User: My target is holo-[acyl-carrier-protein] synthase from a Syntrophobacteraceae bacterium: MIRIFQGIDLVNVDKLQRVIARHSAFVEDIYTPRERKYCMAHSSPHRHLAGRFAVKEACLKALGQGISSSGIGRVLTDIEVLSKPHGPPELILHGWAAALGKRKHIVQRTVSISHSGDYAVAMVVLVGMDPFHVSSEGF

My starting binder is a nanobody: QVQLVESGGGLVQPGGRLRLSCAASGFTSYPVGMQWYRQSPGTERELVAAILPFSGLTVYGDSVKGRFTISRDNAKTTVYLEMNSLKPEDTATYYCSAYASGKQYWGRGTQVTVSS

Structure prediction before any mutation:
């Protein structure tokens, strides 16, 4: 049986920028080294950081059902967004997020990021394939 | 110095309610992510609820969704866990936790016992 898990999130870029400026540890707590390197290579790094933050939150919304064990750990660094030269960004799950995705039998992950005005928006769709329930009754 | 102090645990009958509090101090920065975990003897520590940094998005474990509510008073850096419809399976030591500056911080825990 195919199951669809989805989340959408909206992040104010200027608000995020102010938090980062005020709190030097924020970026290290939220973003992986690869994400930071990619975003900081752009002329408007905070737009890219906001997009990734929105993906992480949208992914948590999509995964929210079934959080049940082993601690959430480093909540947002376990949800990583990698840019590709072509095509949409890739969603990589680590640690507790990877374990949860495995329990939900996630076989596909898709991400879309857009920016408009002062906002970044992200949508995450995860596709799970539940094991068949095999009846003991024969054919 | 970061410090997390839990309170509000106790003995309660099935179907009852409790409110746990976690007072956080020594954080210098943004509204950090805060979590409630629980552990029964002989089991691994499990996530009960979390409130995310910056956004305040809340996340719940499956066994408590719809019964427990996490909330935060940002002015006091205090996090709450409202526990309703308590079951014997909810009996555990409840720990407050926060992740900041590359480290996970833990409180000492507060005992919740649900017994008929």
């Amino acid at each position: 049986m195919i199951r669809i898990f989805q989340g959408i999130d909206l992040v104010n870029v200027d608000k995020l920028q102010r938090v980062i400026a005020r709190h030097s540890a924020f970026v290290e707590d939220i973003y992986t080294p690869r994400e930071r390197k990619y975003c900081m290579a752009h002329s408007s790094p905070h737009r890219h950081l906001a997009g990734r933050f929105a993906v992480k939150e949208a992914c948590l919304k999509a995964l929210g059902q079934g959080i049940s064990s082993s601690g959430i750990g480093r909540v947002l660094t376990d949800i990583e967004v990698l840019s590709k030269p072509h095509g949409p960004p890739e969603l990589i799950l680590h640690g507790w997020a990877a374990a949860l995705g495995k329990r939900k039998h996630i076989v596909q992950r898709t991400v879309s990021i857009s920016h408009s005005g002062d906002y970044a928006v992200a949508m995450v769709v995860l596709v799970g394939m539940d094991p068949f329930h095999v009846s003991s009754e024969g054919f | 110095q970061v410090q997390l102090v839990e309170s509000g645990g106790g003995l309660v009958q099935p179907g009852g309610r409790l409110r746990l509090s976690c007072a956080a101090s020594g954080f210098t920065s943004y509204p950090v992510g805060m979590q409630w975990y629980r552990q029964s003897p002989g089991t691994e520590r499990e996530l009960v609820a979390a409130i995310l940094p910056f956004s305040g998005l809340t996340v719940y474990g499956d066994s408590v969704k719809g019964r427990f509510t996490i909330s935060r008073d940002n002015a006091k850096t205090t996090v709450y866990l409202e526990m309703n419809s308590l079951k014997p399976e909810d009996t555990a030591t409840y720990y407050c936790s926060a992740y900041a500056s590359g480290k996970q911080y833990w409180g000492r825990g507060t005992q919740v016992t649900v017994s008929s």

How does it sit?

Expert: With each chain numbered sequentially, the binder's CDR2 sets F54 into a largely hydrophobic patch, while its S55 hydrogen-bonds to target E57. CDR1 lies against target H23 and F26, CDR3 meets target D29, and the framework touches the target loop around I67. All structures and outcomes here come from computational predictions of the interface, not measurements.

User: Binder A100 only grazes target D29. Is A100S predicted to be a poorer binder than the start?

Expert: No, an equivalent one, so the start remains the current lead. Serine also just brushes target D29, and a new contact between binder K65 and target Q65 brings no evident benefit.

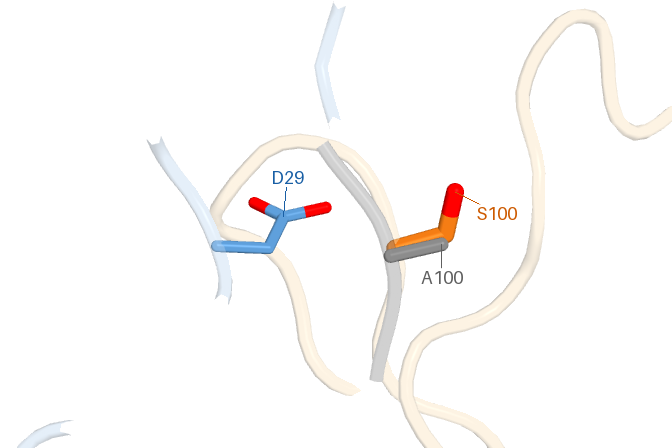
A100S beside target D29, with the old side chain gray, the new one orange and target residues blue. These views use one predicted model apiece and draw its polar contacts as dashes; some don't hold up in repeat predictions, and the text doesn't count them.

User: The backbone of binder S101 hydrogen-bonds to target D29. S101P: keep or toss?

Expert: Either, as predicted binding is unaffected; serine stays. Proline makes no stable contact, but the binder sits differently, which may offset the lost bond.

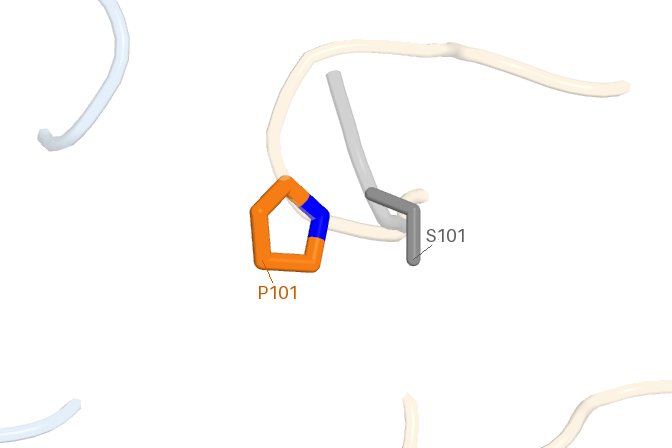
S101P, with the old binder laid onto the new pose.

User: Binder F54 nestles among target K15, L16, V19, F26 and F53. Does F54L strengthen the modelled hold?

Expert: No, predicted binding weakens. The mutant cannot be placed reliably, but leucine probably fills this patch less fully than an aromatic ring.

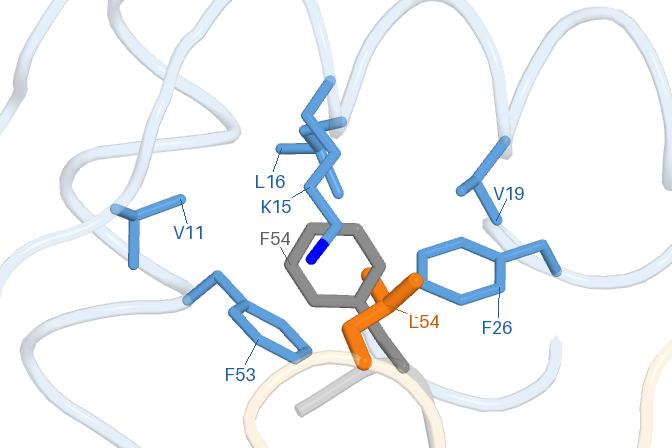
F54L among target K15, L16, V19, F26 and F53.

User: Binder S29 skims target H23. I need something at least as good as the current lead. Does S29D clear that bar?

Expert: Yes, it is predicted to match the lead, without replacing it. Aspartate hydrogen-bonds to target H23, perhaps gaining only enough to pay for shedding water.

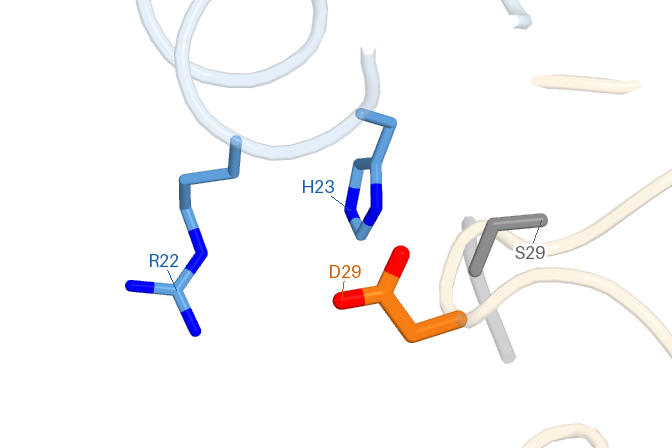
S29D near target R22 and H23.

User: Binder Y30 touches target V19, H23 and F26 and hydrogen-bonds to H23 and D29; binder Y99 rests against target D29 and R74. Is Y30H with Y99K a poorer predicted binder?

Expert: Yes, it is expected to be poorer. No dependable pose emerges, and the loss cannot be assigned to either mutation alone.

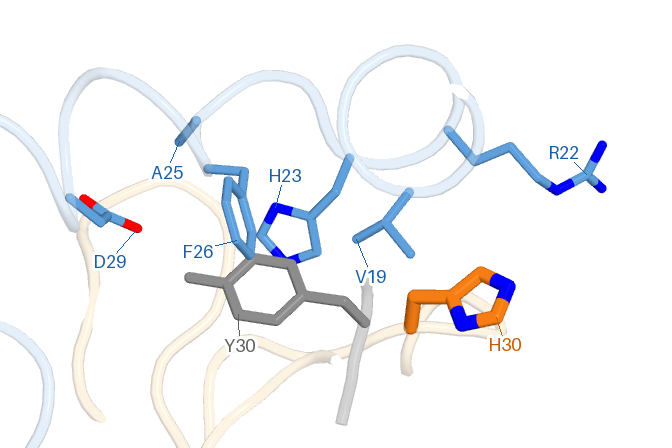
Y30H near target V19, H23, F26 and D29.

User: Y30I alone replaces that same tyrosine beside target H23 and F26. Keep or toss?

Expert: Toss; computed binding worsens. The placement is uncertain, though this design may depend on the tyrosine's bond to target D29.

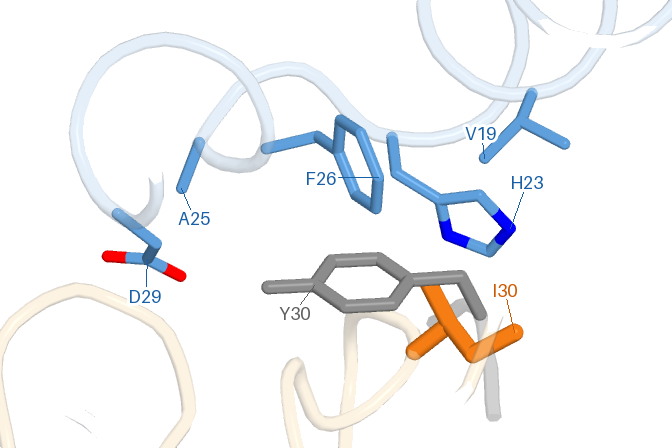
Y30I near target V19, H23, F26 and D29.

User: Binder L57 lies against target E57 and K61. Does L57Y tighten the predicted grip?

Expert: No, it loosens in the prediction. The new contacts are unclear, but the ring may fit poorly in a space that suits leucine.

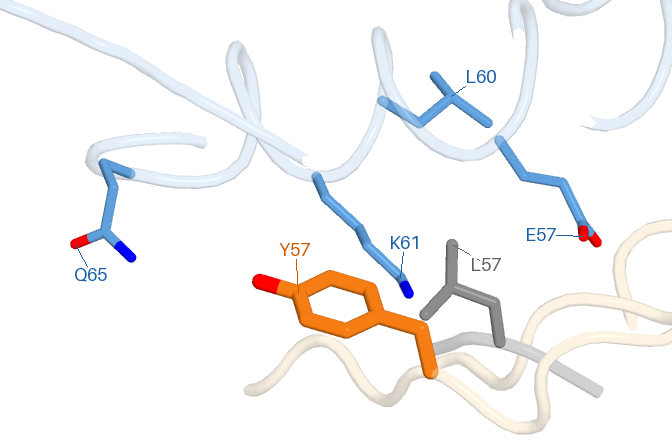
L57Y beside target E57, L60, K61 and Q65.

User: Binder L52 contacts target L60 and V75. Does L52I at least match the current lead?

Expert: Yes, it surpasses it in predicted binding and becomes the current lead. Isoleucine keeps both contacts and adds target L76, while binder K65 meets target Q65. Branching nearer the backbone probably suits this hydrophobic surface.

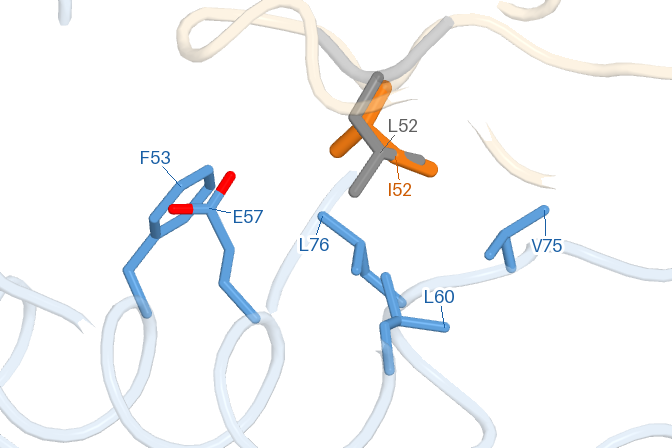
L52I among target L60, V75 and L76.

User: F54R replaces the binder's ring in the patch around target V19 and F26. Is this mutant expected to bind more poorly?

Expert: Yes, predicted binding is far poorer. It has no trustworthy pose; burying a charge among hydrophobic residues is probably costly.

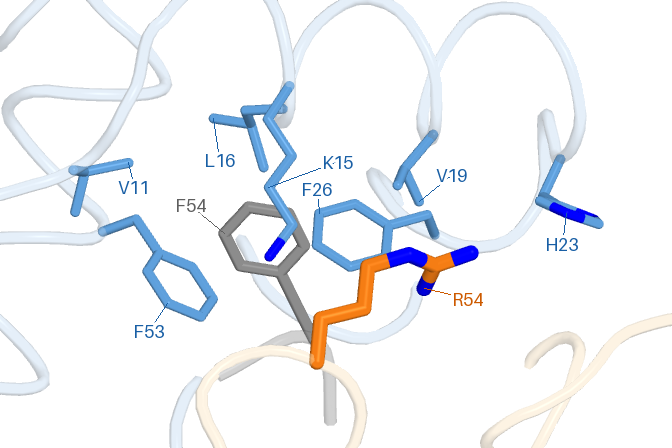
F54R laid onto the earlier design's pose, near target L16, V19, F26 and F53.

User: Binder G102 bonds through its backbone to target D29. G102H: keep or toss?

Expert: Either; modelled binding is about the same, so glycine stays. Histidine retains that bond and both touches and hydrogen-bonds to target E28, contacts perhaps too exposed to matter.

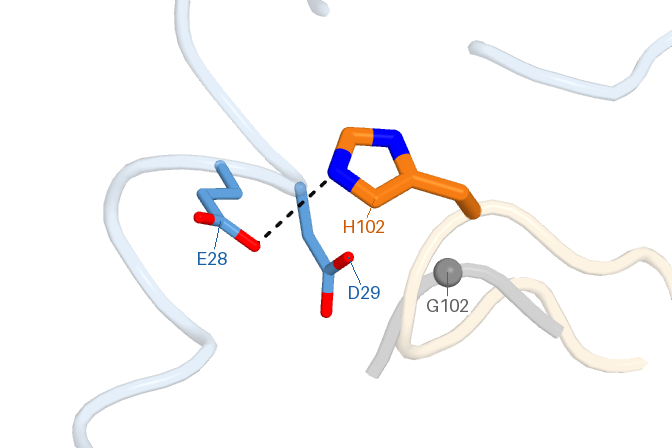
G102H beside target E28 and D29.

User: Binder L57 now touches target E57 and L60, and binder S101 still bonds to target D29. Do L57K and S101L together strengthen predicted binding?

Expert: No, it is computed to be much weaker, with no reliable placement. Lysine might be repelled by target K61, but either mutation could be responsible.

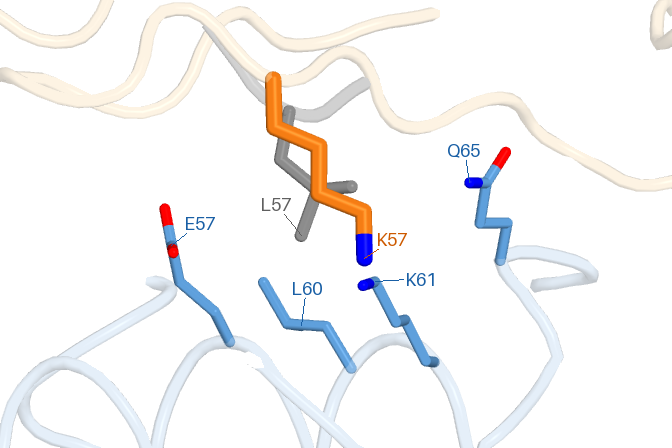
L57K beside target E57, L60, K61 and Q65.

User: In the current lead, binder Y30 contacts target H23 and F26 and hydrogen-bonds to H23 and D29. Does Y30I on this background at least equal it?

Expert: Yes, it is predicted to bind better and becomes the current lead. Isoleucine keeps the packing and the backbone bond to target H23, but loses D29. Binder Y37 gains target S69, binder F54 adds a backbone bond to target K15, and binder I52 trades target L60 for E57. Since Y30I hurt before L52I, the two positions appear coupled.

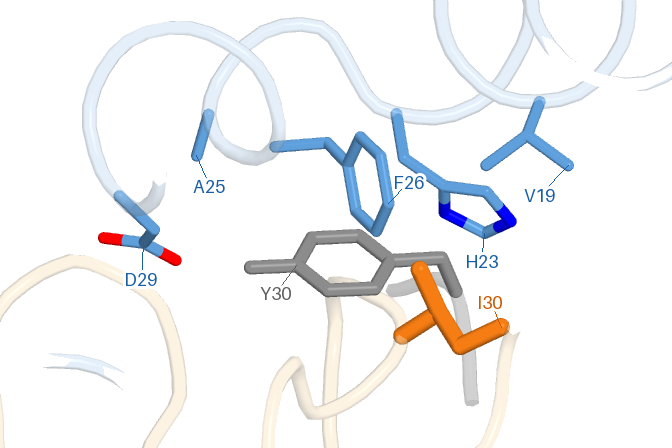
Y30I beside target H23, F26 and D29.

User: Binder F54 now also reaches target V11, and binder S55 bonds to target E57. Is F54E with S55T a poorer binder in the model?

Expert: Yes, far poorer by prediction. Glutamate retains only target V19 and F26, and binder I30 loses its bond to target H23. Threonine keeps the E57 bond and touches target F53, so glutamate is the likelier cause, though it is not tested alone.

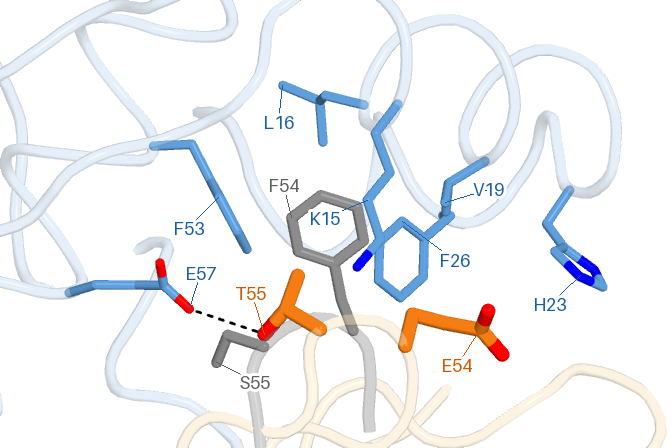
F54E and S55T near target V19, F26, F53 and E57.

User: Binder T28 just brushes target H23, as binder Q104 does target G71 and R74. T28Y with Q104L: keep or toss?

Expert: Keep; predicted binding improves, and both join the current lead. Tyrosine makes no lasting contact, and leucine still only grazes the same pair. Binder Q35 gains contact with target G71 and a bond to the backbone of I72, while binder L57 loses target L60. The benefit may be indirect, and neither mutation can take sole credit.

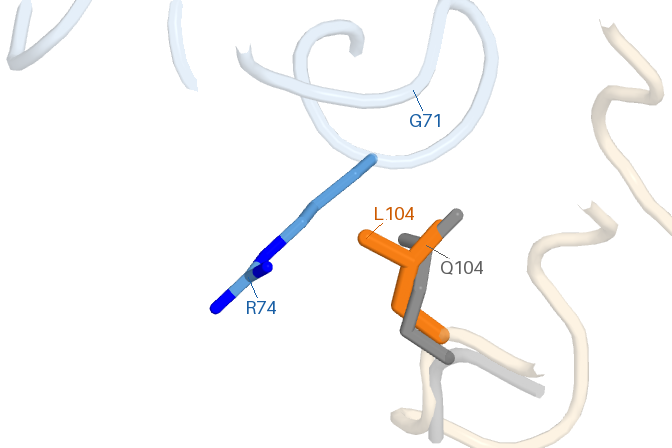
Q104L near target G71 and R74.

User: Binder I30 touches target H23 and F26, with a backbone bond to H23. Does the reversal I30Y strengthen the modelled hold?

Expert: No, predicted binding gets much weaker. Tyrosine touches only target H23 and the pose shifts, costing binder Q35 its new contacts, although others form. The ring apparently no longer fits this arrangement.

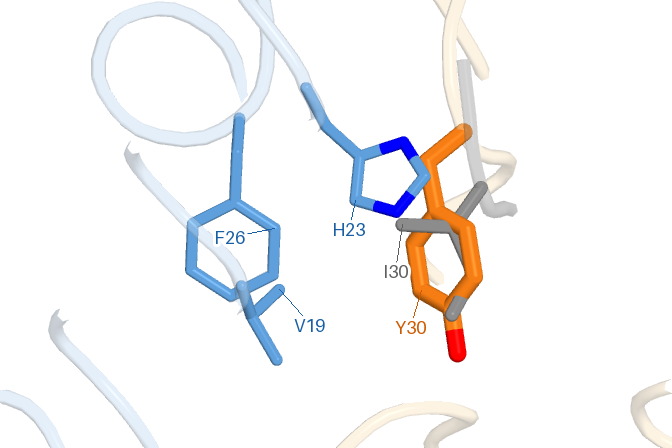
I30Y beside target V19, H23 and F26.

User: Binder Y99 lies across target D29, G73 and R74. Does Y99L meet the bar set by the current lead?

Expert: No, it is predicted to fall far short. Leucine reaches only target G73, suggesting that spanning this surface takes tyrosine's long, flat shape.

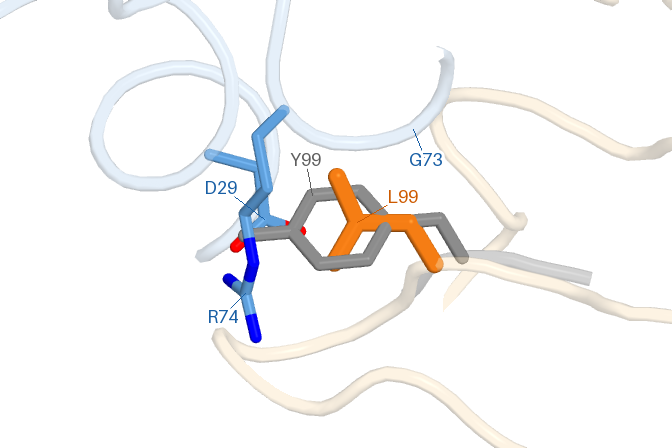
Y99L beside target D29, G73 and R74.

User: Binder G33 hardly reaches target I72 and G73. Is G33L a poorer predicted binder?

Expert: No, it is modelled as equivalent, and glycine stays. Leucine contacts target I72, G73 and V75, and binder L57 regains target L60. However, binder V32 and Q35 lose contacts with the target's G71–G73 stretch, which probably cancels the gain.

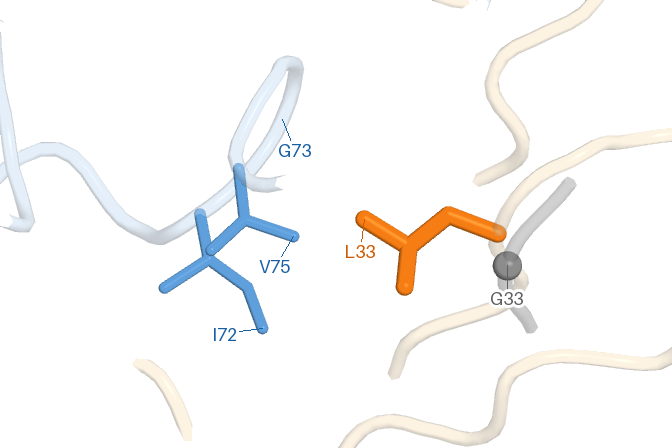
G33L beside target I72, G73 and V75.

User: Binder L57 rests on target E57 and K61. L57I: keep or toss?

Expert: Toss; expected binding worsens. Isoleucine touches the same residues, so the contacts do not explain the loss.

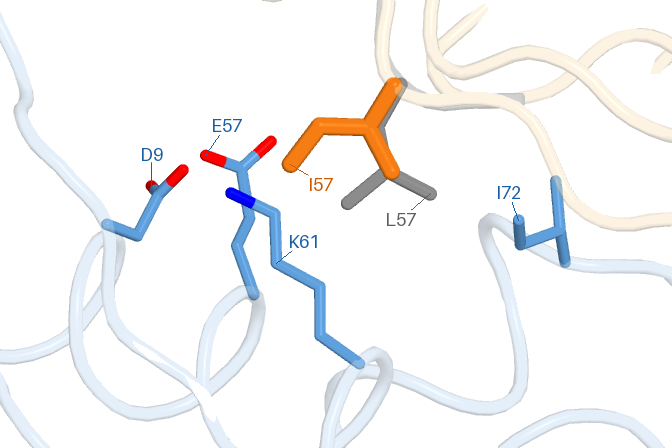
L57I near target D9, E57, K61 and I72.

User: Which design comes out best, and what does this target want?

Expert: The best carries T28Y, Y30I, L52I and Q104L. It is predicted to bind far better than the start, with moderate confidence in its interface: QVQLVESGGGLVQPGGRLRLSCAASGFYSIPVGMQWYRQSPGTERELVAAIIPFSGLTVYGDSVKGRFTISRDNAKTTVYLEMNSLKPEDTATYYCSAYASGKLYWGRGTQVTVSS

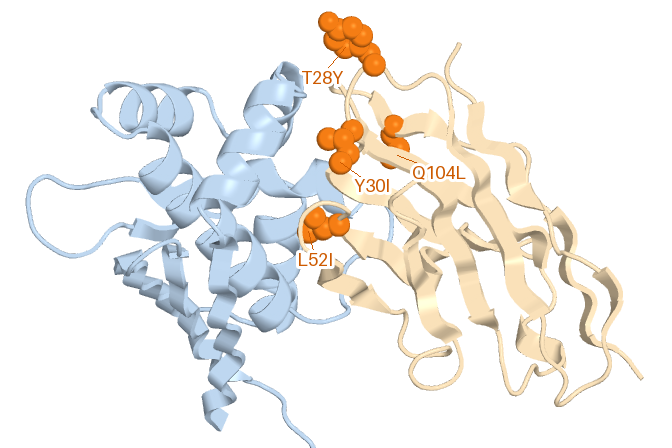
The final complex, target pale blue and binder pale orange, with side chains that differ from the start as orange spheres.

The predictions favor two aromatic anchors on the binder: F54 in the patch around target L16, V19, F26 and F53, and Y99 across target D29, G73 and R74. They prefer isoleucine at binder position 52 and, once that is present, at 30. Leucine suits binder position 57, and binder Y28 and L104 help when introduced together.

Hydrogen bonds surround this packing, from binder S55 to target E57, from binder Q35 to the backbone of target I72, and from the CDR3 backbone to target D29.

The predictions argue against charge or a smaller side chain at binder position 54, shrinking Y99, replacing L57, or restoring tyrosine at 30 in the final design. Extra polar contacts at binder positions 29 and 102 offer little predicted gain, so the fit of the hydrophobic and aromatic side chains comes first.